# Side-chain swaps in a nanobody against NADH dehydrogenase 1 alpha subcomplex subunit 2

The target was NADH dehydrogenase [ubiquinone] 1 alpha subcomplex subunit 2, an accessory subunit of mitochondrial complex I, from a bilaterian animal.

Target sequence: MAGIRALGAGLKELRIHMCQKSPSSQGARDFMESFYVPLKQRNPELPILVRECSEIEPRLWARYGYGAETSVPLSNMNKESIMQKINEFASGPRMR

Starting nanobody sequence: QVQLQESGGGLVQAGGSLRLSCAASGRTFSIKSIGWFRQAPGKEREFVATVIIGIDVPVYADFVKGRFTLSRDNAKNMVYLQMNSLKPEDTAVYYCGALVILDDDDPDDEEDYWGQGTQVTVSS

Predicted complex (target, then binder):
Amino acid sequence: MAGIRALGAGLKELRIHMCQKSPSSQGARDFMESFYVPLKQRNPELPILVRECSEIEPRLWARYGYGAETSVPLSNMNKESIMQKINEFASGPRMR
Amino acid sequence: QVQLQESGGGLVQAGGSLRLSCAASGRTFSIKSIGWFRQAPGKEREFVATVIIGIDVPVYADFVKGRFTLSRDNAKNMVYLQMNSLKPEDTAVYYCGALVILDDDDPDDEEDYWGQGTQVTVSS
């Protein structure tokens, strides 16, 4: 599956918020259906926390060491673009 | 090979400011992230600030948030660290570090590159 890989030790946690119904979260729901399981299998020790709430815009957060965090909106982003964004987050602060 | 060159370090009084620069050069490469780390004598190297290409919002270690600002000049492959309100505990060698892909056909083959470091000394 294109784009699914080991994300490296620098990334400590991912969080995904989305709406269970809205069109703007459709890509996030599609991501969960198609890519969540393979991604978790490739990264068994990485917490990937998912929360569905009514009437929210979807968002992806990453946590790194040293208290560093960042996030991006996922509104209207398709599942492939969401996976690409996650891969970009894997390029965050390195411990080496 | 990729080369990173830091500049802008020096001696400054507590409360003062310095601006560090890092220039990336060398063969064709794709930078995935670039930023700053520091190492004080007898301590481990620690993260200060980085920017992830594509995200483009700087990410900071908690201890420096609010005092340091990272910026980048995309056209020149330059990254800067504006350090304000400096404290003696900020004394360290500051290293520019980058995560790079040398072969676009193998984006999973990432490599870390480091500069030689620039000394920042903050006197009380």

The site spanned the target's strand and loop residues from Y64 to V72, the helix carrying K85 to S91, and the tail that follows. The starting binder laid its framework and CDR2 against the strands and helix, while CDR1 met target S91 and CDR3 reached target R94. Numbering is sequential along each chain and follows no antibody scheme.

All structures and effects on binding came from computational prediction, and none was measured. Each mutant was built on and compared with the reference, the best design up to that point.

## G54→H/D112→E

G54→H/D112→E seemed highly unfavorable to predicted binding, and the mutant had no reliable pose. Binder G54, in CDR2, had grazed target K85 and E88, and binder D112, in CDR3, had formed a salt bridge with target R94. Glutamate kept the charge but lengthened its reach, while histidine added a ring beside the helix. Either could have disturbed the fit.

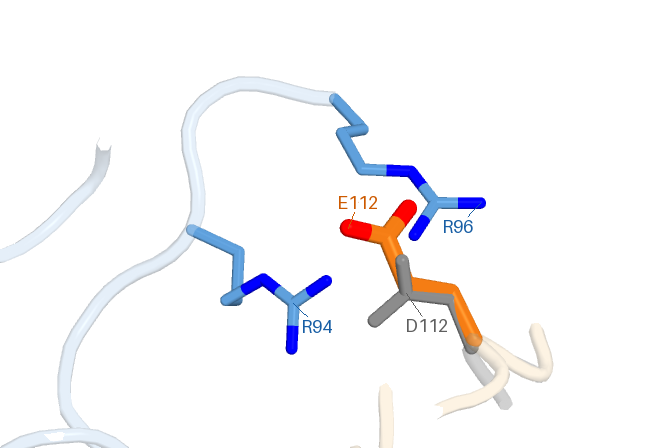
D112→E near target R94 and R96, overlaid on the earlier pose, with the old side chain gray, the new one orange and target residues blue. Only one of the repeated predictions is pictured each time, with dashes for its possible hydrogen bonds; only those that persist from model to model count as bonds in the text.

## E110→W/D112→E

On this prediction, E110→W/D112→E would make binding much weaker. Both original CDR3 acids had paired with target R94, and the mutant, which could not be placed with confidence, removed one charge and moved the other. D112→E had now appeared in two failures, though never alone.

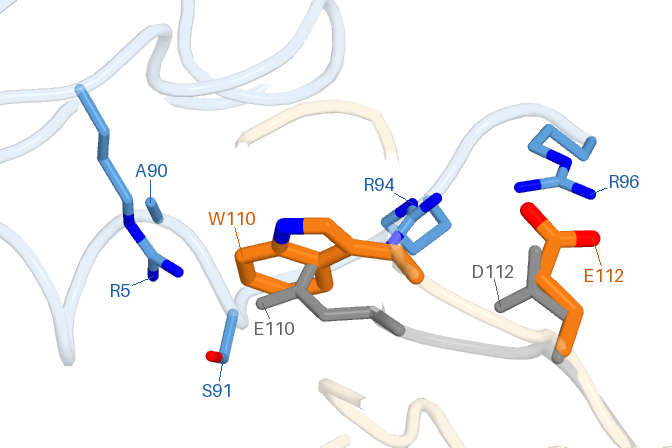
E110→W/D112→E overlaid on the earlier pose, near target S91, R94 and R96.

## S33→I/I52→E/G54→S/E110→Y

S33→I/I52→E/G54→S/E110→Y was a large loss for predicted binding and left the pose uncertain. Binder S33, in CDR1, had hydrogen-bonded to the backbone of target S91, which an isoleucine side chain cannot do. Binder I52, in CDR2, had rested on target S91 and G92, where a charge may be costly to bury. The swap at binder 110 also removed a salt bridge.

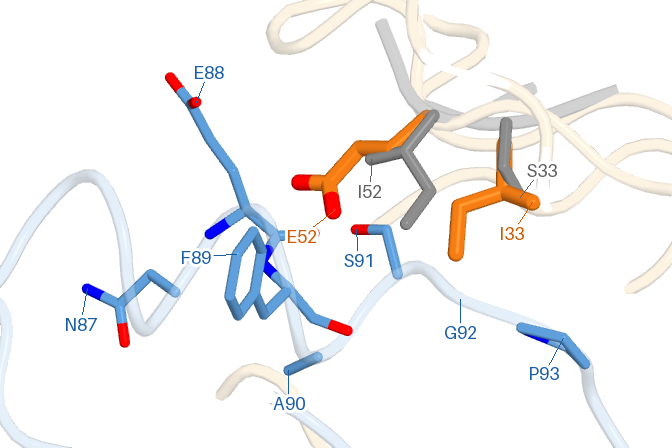
S33→I/I52→E overlaid on the earlier pose, beside target E88, S91 and G92.

## I52→L/V59→E/E110→Q

With I52→L/V59→E/E110→Q, predicted affinity worsened sharply, and no dependable complex emerged. Binder V59 had lain against target Y64, A68 and T70, an uncharged patch probably ill suited to glutamate. Glutamine at binder 110 could not keep the salt bridge to target R94. The milder leucine swap could not be judged separately.

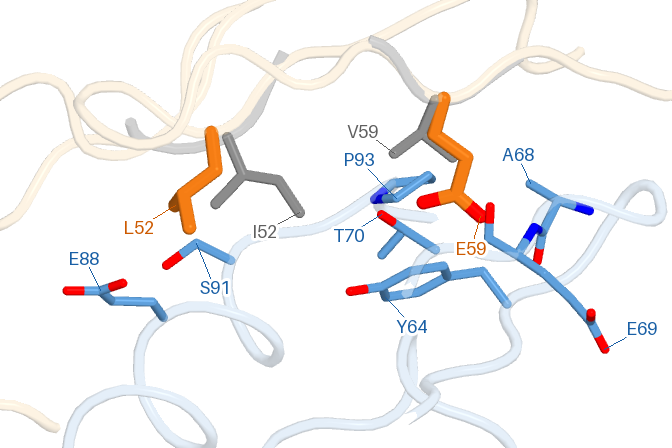
I52→L/V59→E overlaid on the earlier pose, with target Y64, A68, T70 and S91.

## S33→P/I52→V/E110→V

As long as S33→P/I52→V/E110→V was included, the binder was expected to fall far short of the reference. Proline removed the hydroxyl that had bonded to target S91, and the valines shortened one packing side chain and eliminated a partner of target R94. Without a trustworthy pose, these costs could not be separated.

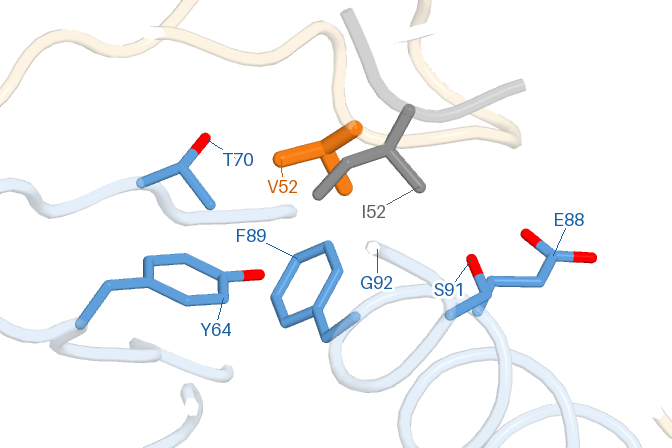
I52→V near target F89, S91 and G92.

## S33→L/I52→R

With S33→L/I52→R, the modelled binder gripped the target far less well and found no settled position. Both original residues had touched target S91. Their larger replacements may have crowded the end of the helix, and leucine offered no side-chain hydrogen bond.

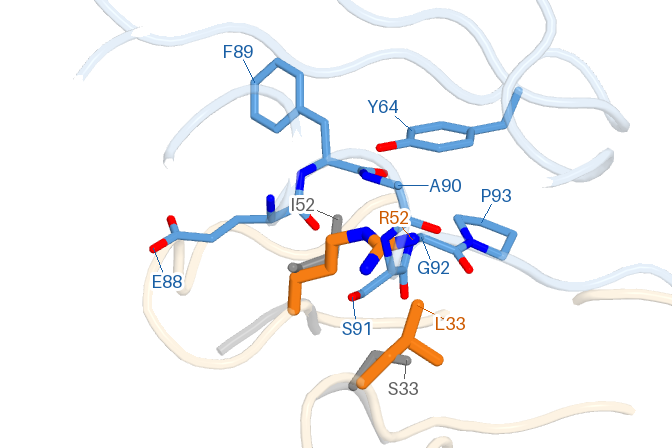
S33→L/I52→R overlaid on the earlier pose, around target F89, S91 and G92.

## K32→R/I55→V

K32→R/I55→V appeared strongly unfavorable to computed binding, although both swaps were conservative. Binder K32 had only brushed target S91, whereas binder I55 had packed against target V72, K85 and F89. Valine may have underfilled that patch, but the model gave no firm pose to check this against.

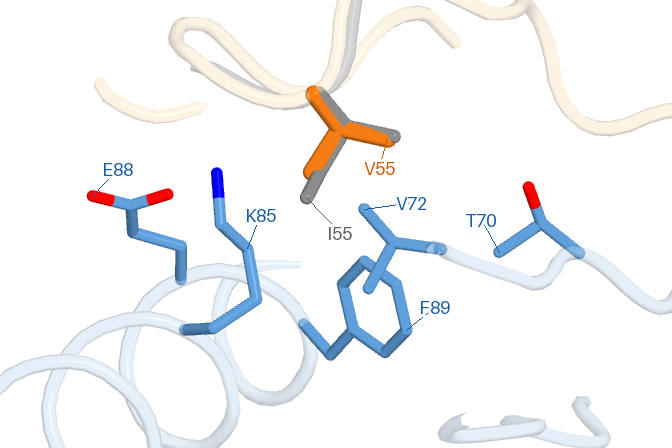
I55→V facing target V72, K85 and F89.

## L99→F/P107→L/E110→Y

On this prediction, L99→F/P107→L/E110→Y would leave binding about the same. In CDR3, F99 kept leucine's contact with target R94 but lost that with S91, and Y110 packed on target R94 in place of a salt bridge. Binder P107 had scarcely reached target R5, while L107 packed on target L7 and A90 and made backbone hydrogen bonds to target A6 and R94.

Binder D112 also lost its salt bridge, so the new contacts may only have offset the old. The starting design remained the reference.

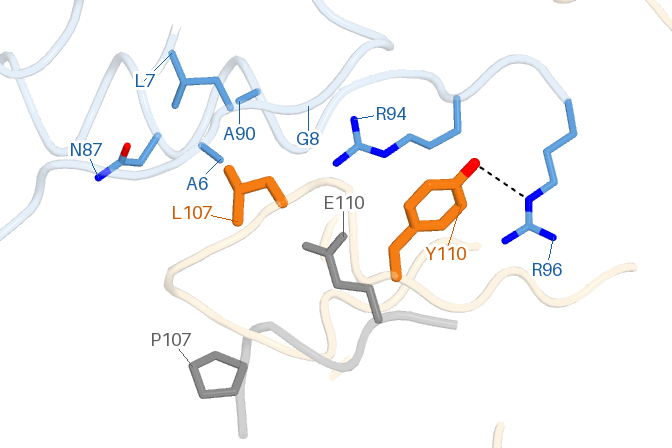
P107→L/E110→Y near target A6, L7, A90 and R94, with the old binder overlaid on the new pose.

## I52→L/G54→K

I52→L/G54→K was a gain for predicted binding. Binder L52 kept the contact with target S91 and exchanged G92 for the hydrophobic F89. Binder K54 packed against target E88 and formed a salt bridge with it, where glycine had made little contact. Nearby, binder V57 and the backbone of P58 engaged target T70, although binder D112 lost its bridge to target R94.

Better packing and charge pairing along the helix plausibly explained the gain, but neither swap was isolated. Both were carried into the new reference.

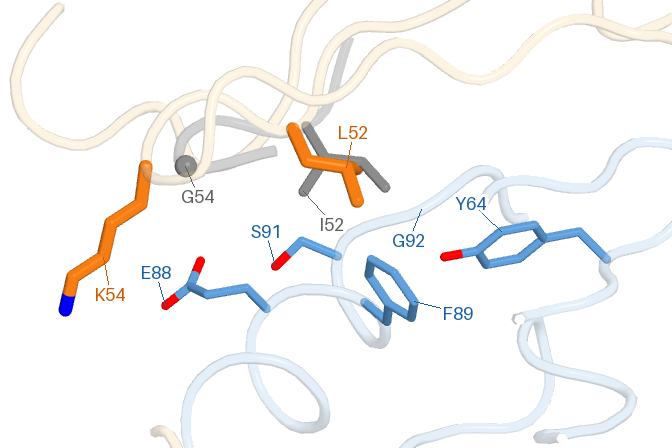
I52→L/G54→K beside target E88, F89 and S91.

## K54→W/L99→T/I101→W

Predicted affinity dropped steeply with K54→W/L99→T/I101→W, and the pose became unreliable. Tryptophan at binder 54 gave up the charge pairing with target E88. In CDR3, threonine shortened a residue that had packed on target S91 and R94, and W101 added bulk where isoleucine had only skimmed them.

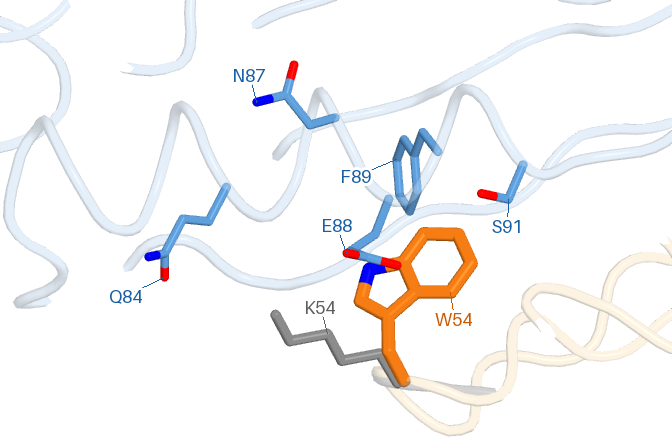
K54→W overlaid on the earlier pose, near target N87, E88 and F89.

## L52→N/V57→N/I101→F/P107→V

A binder carrying L52→N/V57→N/I101→F/P107→V was predicted to underperform the reference by a wide margin, with no credible placement. Binder L52 had packed on target F89 and S91, and binder V57 on target T70, so the asparagines probably weakened the nonpolar face of CDR2. The CDR3 swaps enlarged a marginal residue and removed a proline that had touched target A6.

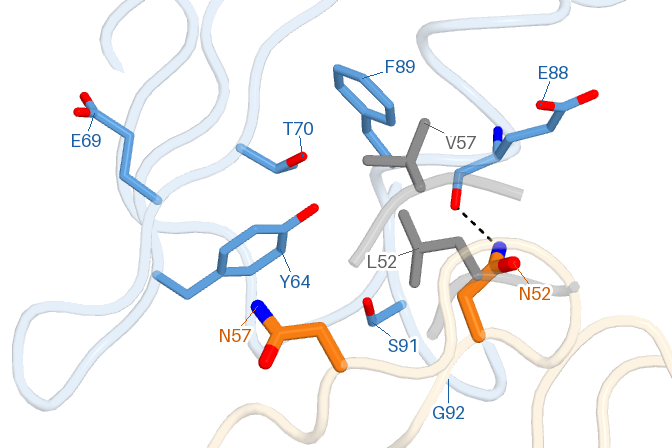
L52→N/V57→N near target T70, F89 and S91.

## L99→D/I101→T/E110→D

With L99→D/I101→T/E110→D, the predicted grip was much worse and the binding mode unresolved. All three binder positions had faced target R94. Aspartate at 99 may have been too short, or too costly to bury, to replace leucine's packing on target S91 and R94. Aspartate at 110 shortened a salt-bridging side chain.

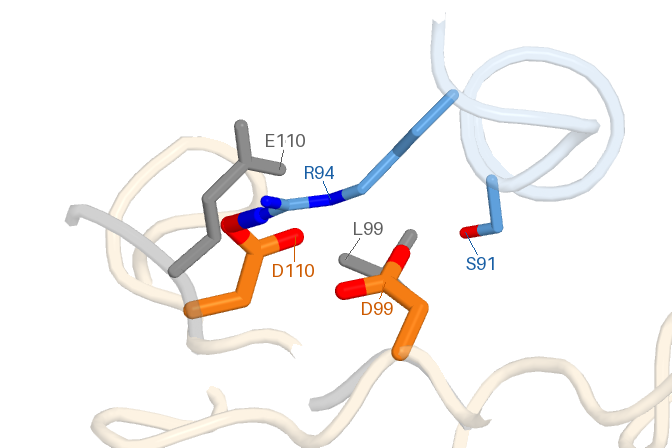
L99→D/E110→D beside target S91 and R94.

## L52→E/D105→G/E110→W

L52→E/D105→G/E110→W seemed very unfavorable to modelled binding and yielded no convincing complex. Glutamate at binder 52 put a charge against target F89 and near the acidic E88. Binder D105 had been only lightly in touch with target I4, R5 and R42, while binder E110 had bridged to target R94.

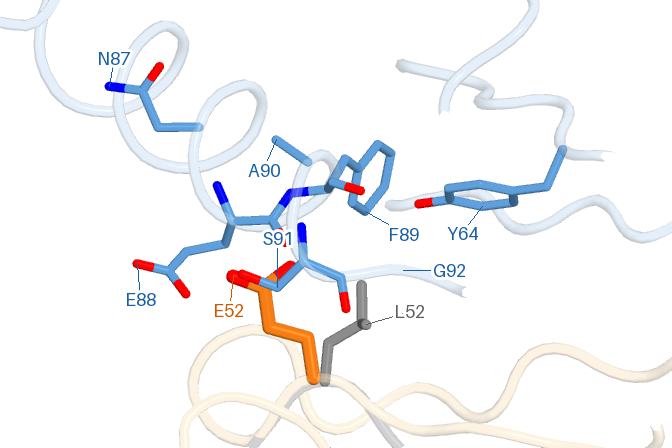
L52→E overlaid on the earlier pose, near target E88, F89 and S91.

## S30→G/K32→R/L99→Q/E110→W

On this prediction, S30→G/K32→R/L99→Q/E110→W would make binding stronger. Binder Q99 retained leucine's packing on target R94 and added a hydrogen bond to its backbone. Binder W110 traded the salt bridge for packing on target R94 and R96, as aromatic rings often do with arginine, and made a backbone hydrogen bond to target R96. Binder R32 rested on target S91, while position 30 made no steady contact before or after.

All four swaps entered the reference. K32→R and E110→W had both appeared in failed mutants, so neither was prohibitive in itself.

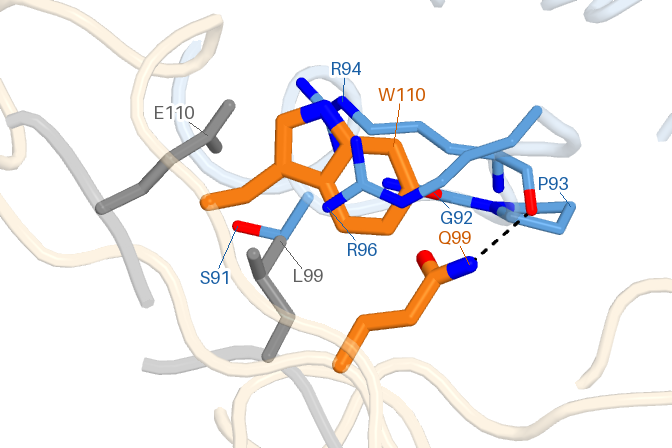
L99→Q/E110→W along target S91, R94 and R96.

## I101→G/D103→S/W110→D

I101→G/D103→S/W110→D was a gain for computed binding. Binder G101 gave up isoleucine's packing on target S91, position 103 stayed clear of the target, and binder D110 kept only a faint contact with target R94. Elsewhere, binder S33 packed on target S91, and framework E46 and D62 regained contacts with target Y66.

The contacts lost at the swapped positions did not explain the gain, which may have reflected a reseating of CDR3. This mutant became the reference.

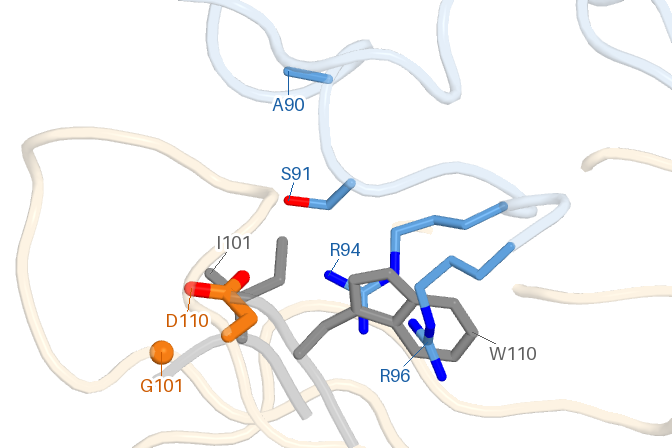
I101→G/W110→D near target S91, R94 and R96.

## D108→I/D112→S

D108→I/D112→S worsened predicted affinity. Binder D108 had touched target G8 and hydrogen-bonded to the backbone of target A9. Binder I108 instead packed on target R5, L7 and N87, with a backbone bond to target A6. Binder S112 replaced salt bridges to target R94 and R96 with a hydrogen bond to the R96 backbone. The new packing apparently did not make up for the two lost acids, and neither swap was kept.

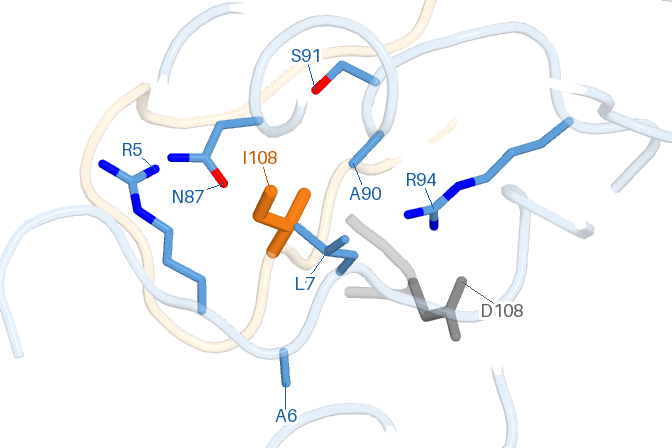
D108→I near target R5, A6, L7 and N87, with the old binder overlaid on the new pose.

## V57→A/P107→L

With V57→A/P107→L included, the binder was expected to trail the reference badly. Binder V57 had packed on target T70 and V72, whereas alanine hardly reached T70, and the neighboring P58 lost its backbone bond to that target residue. Binder L107 touched target R5 and A90 but lost proline's contacts with target L7, G8 and R94. Leucine had been tolerated there in an earlier mutant, so the loss may have come from alanine or from the altered CDR3 context.

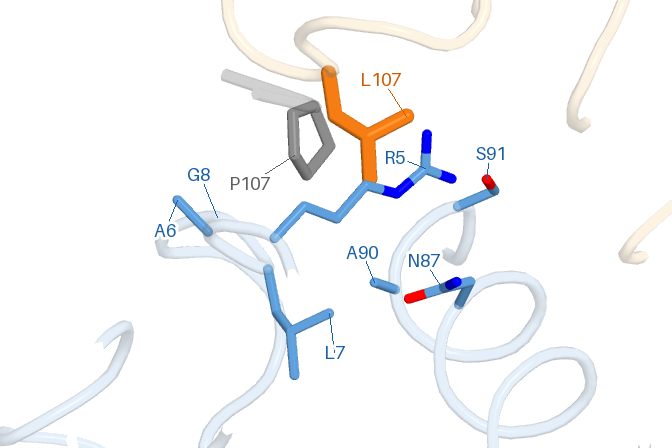
P107→L near target R5, L7, G8 and A90.

## S33→R/P58→I/Q99→S/P107→R

With S33→R/P58→I/Q99→S/P107→R, the modelled grip was far poorer and no clear pose remained. The swaps removed the hydroxyl bonded to target S91, shortened the glutamine lying on target S91 and R94, and replaced two prolines whose backbones had bonded to target T70 and R94. The added arginines may also have been repelled by this arginine-rich surface.

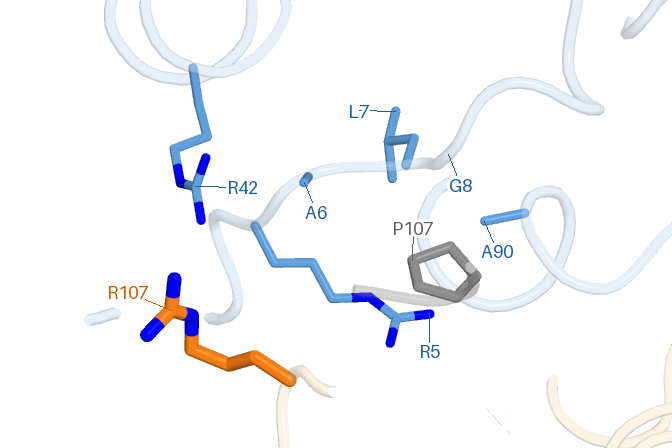
P107→R overlaid on the earlier pose, near target R5, L7, R42 and A90.

## I55→S/D108→S

I55→S/D108→S appeared markedly unfavorable to predicted binding. Binder I55 had packed on target K85, E88 and F89, which serine only grazed. Binder S108 kept neither of aspartate's contacts with target G8 and A9. Neighboring residues in both loops lost contacts too, suggesting that the small side chains loosened two parts of the interface.

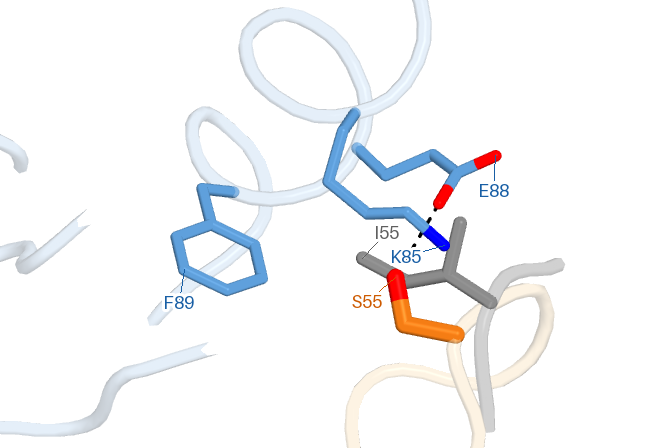
I55→S facing target K85, E88 and F89.

## The best design and what the target favored

The best design was the reference established by I101→G/D103→S/W110→D. Relative to the start it carried S30→G/K32→R/I52→L/G54→K/L99→Q/I101→G/D103→S/E110→D. It was predicted to bind far better, with a confidently modelled interface.

Final sequence: QVQLQESGGGLVQAGGSLRLSCAASGRTFGIRSIGWFRQAPGKEREFVATVLIKIDVPVYADFVKGRFTLSRDNAKNMVYLQMNSLKPEDTAVYYCGAQVGLSDDDPDDDEDYWGQGTQVTVSS

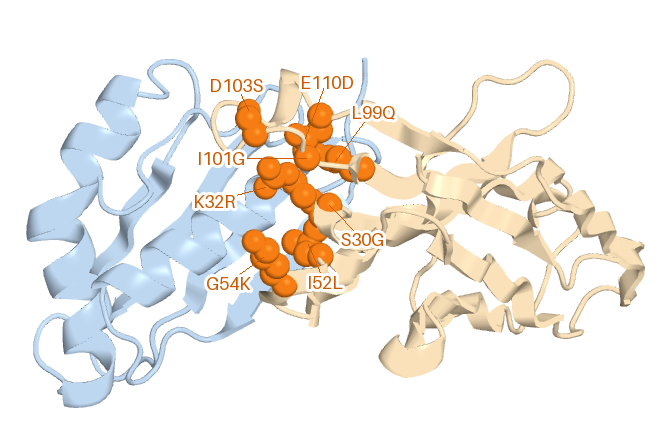
The final complex, with the target pale blue, the binder pale orange and side chains that differ from the start as orange spheres.

Because swaps always came in groups, preferences at single positions remained inferences. The predictions favored a nonpolar CDR2 face, with binder L52 and I55 on target F89, and binder V57 and V59 on the strands around target T70. Lysine at binder 54 suited the adjacent target E88. Framework F47 and D62 held the region around target Y66, and the small hydroxyl side chain of binder S33 bonded to target S91.

In CDR3, the predictions favored leucine or glutamine at 99 against target S91 and R94, P107 and D108 against the target's N-terminal loop, and D112 paired with target R94 and R96. Position 110 was more permissive, accepting acidic or aromatic residues in the right context, and 101 needed no side chain.

The changes to avoid, on these predictions, were replacing binder S33, putting charged or polar residues at 52, 57 or 59, shrinking I55 or V57, placing short polar residues at 99, and altering the aspartates at 108 and 112.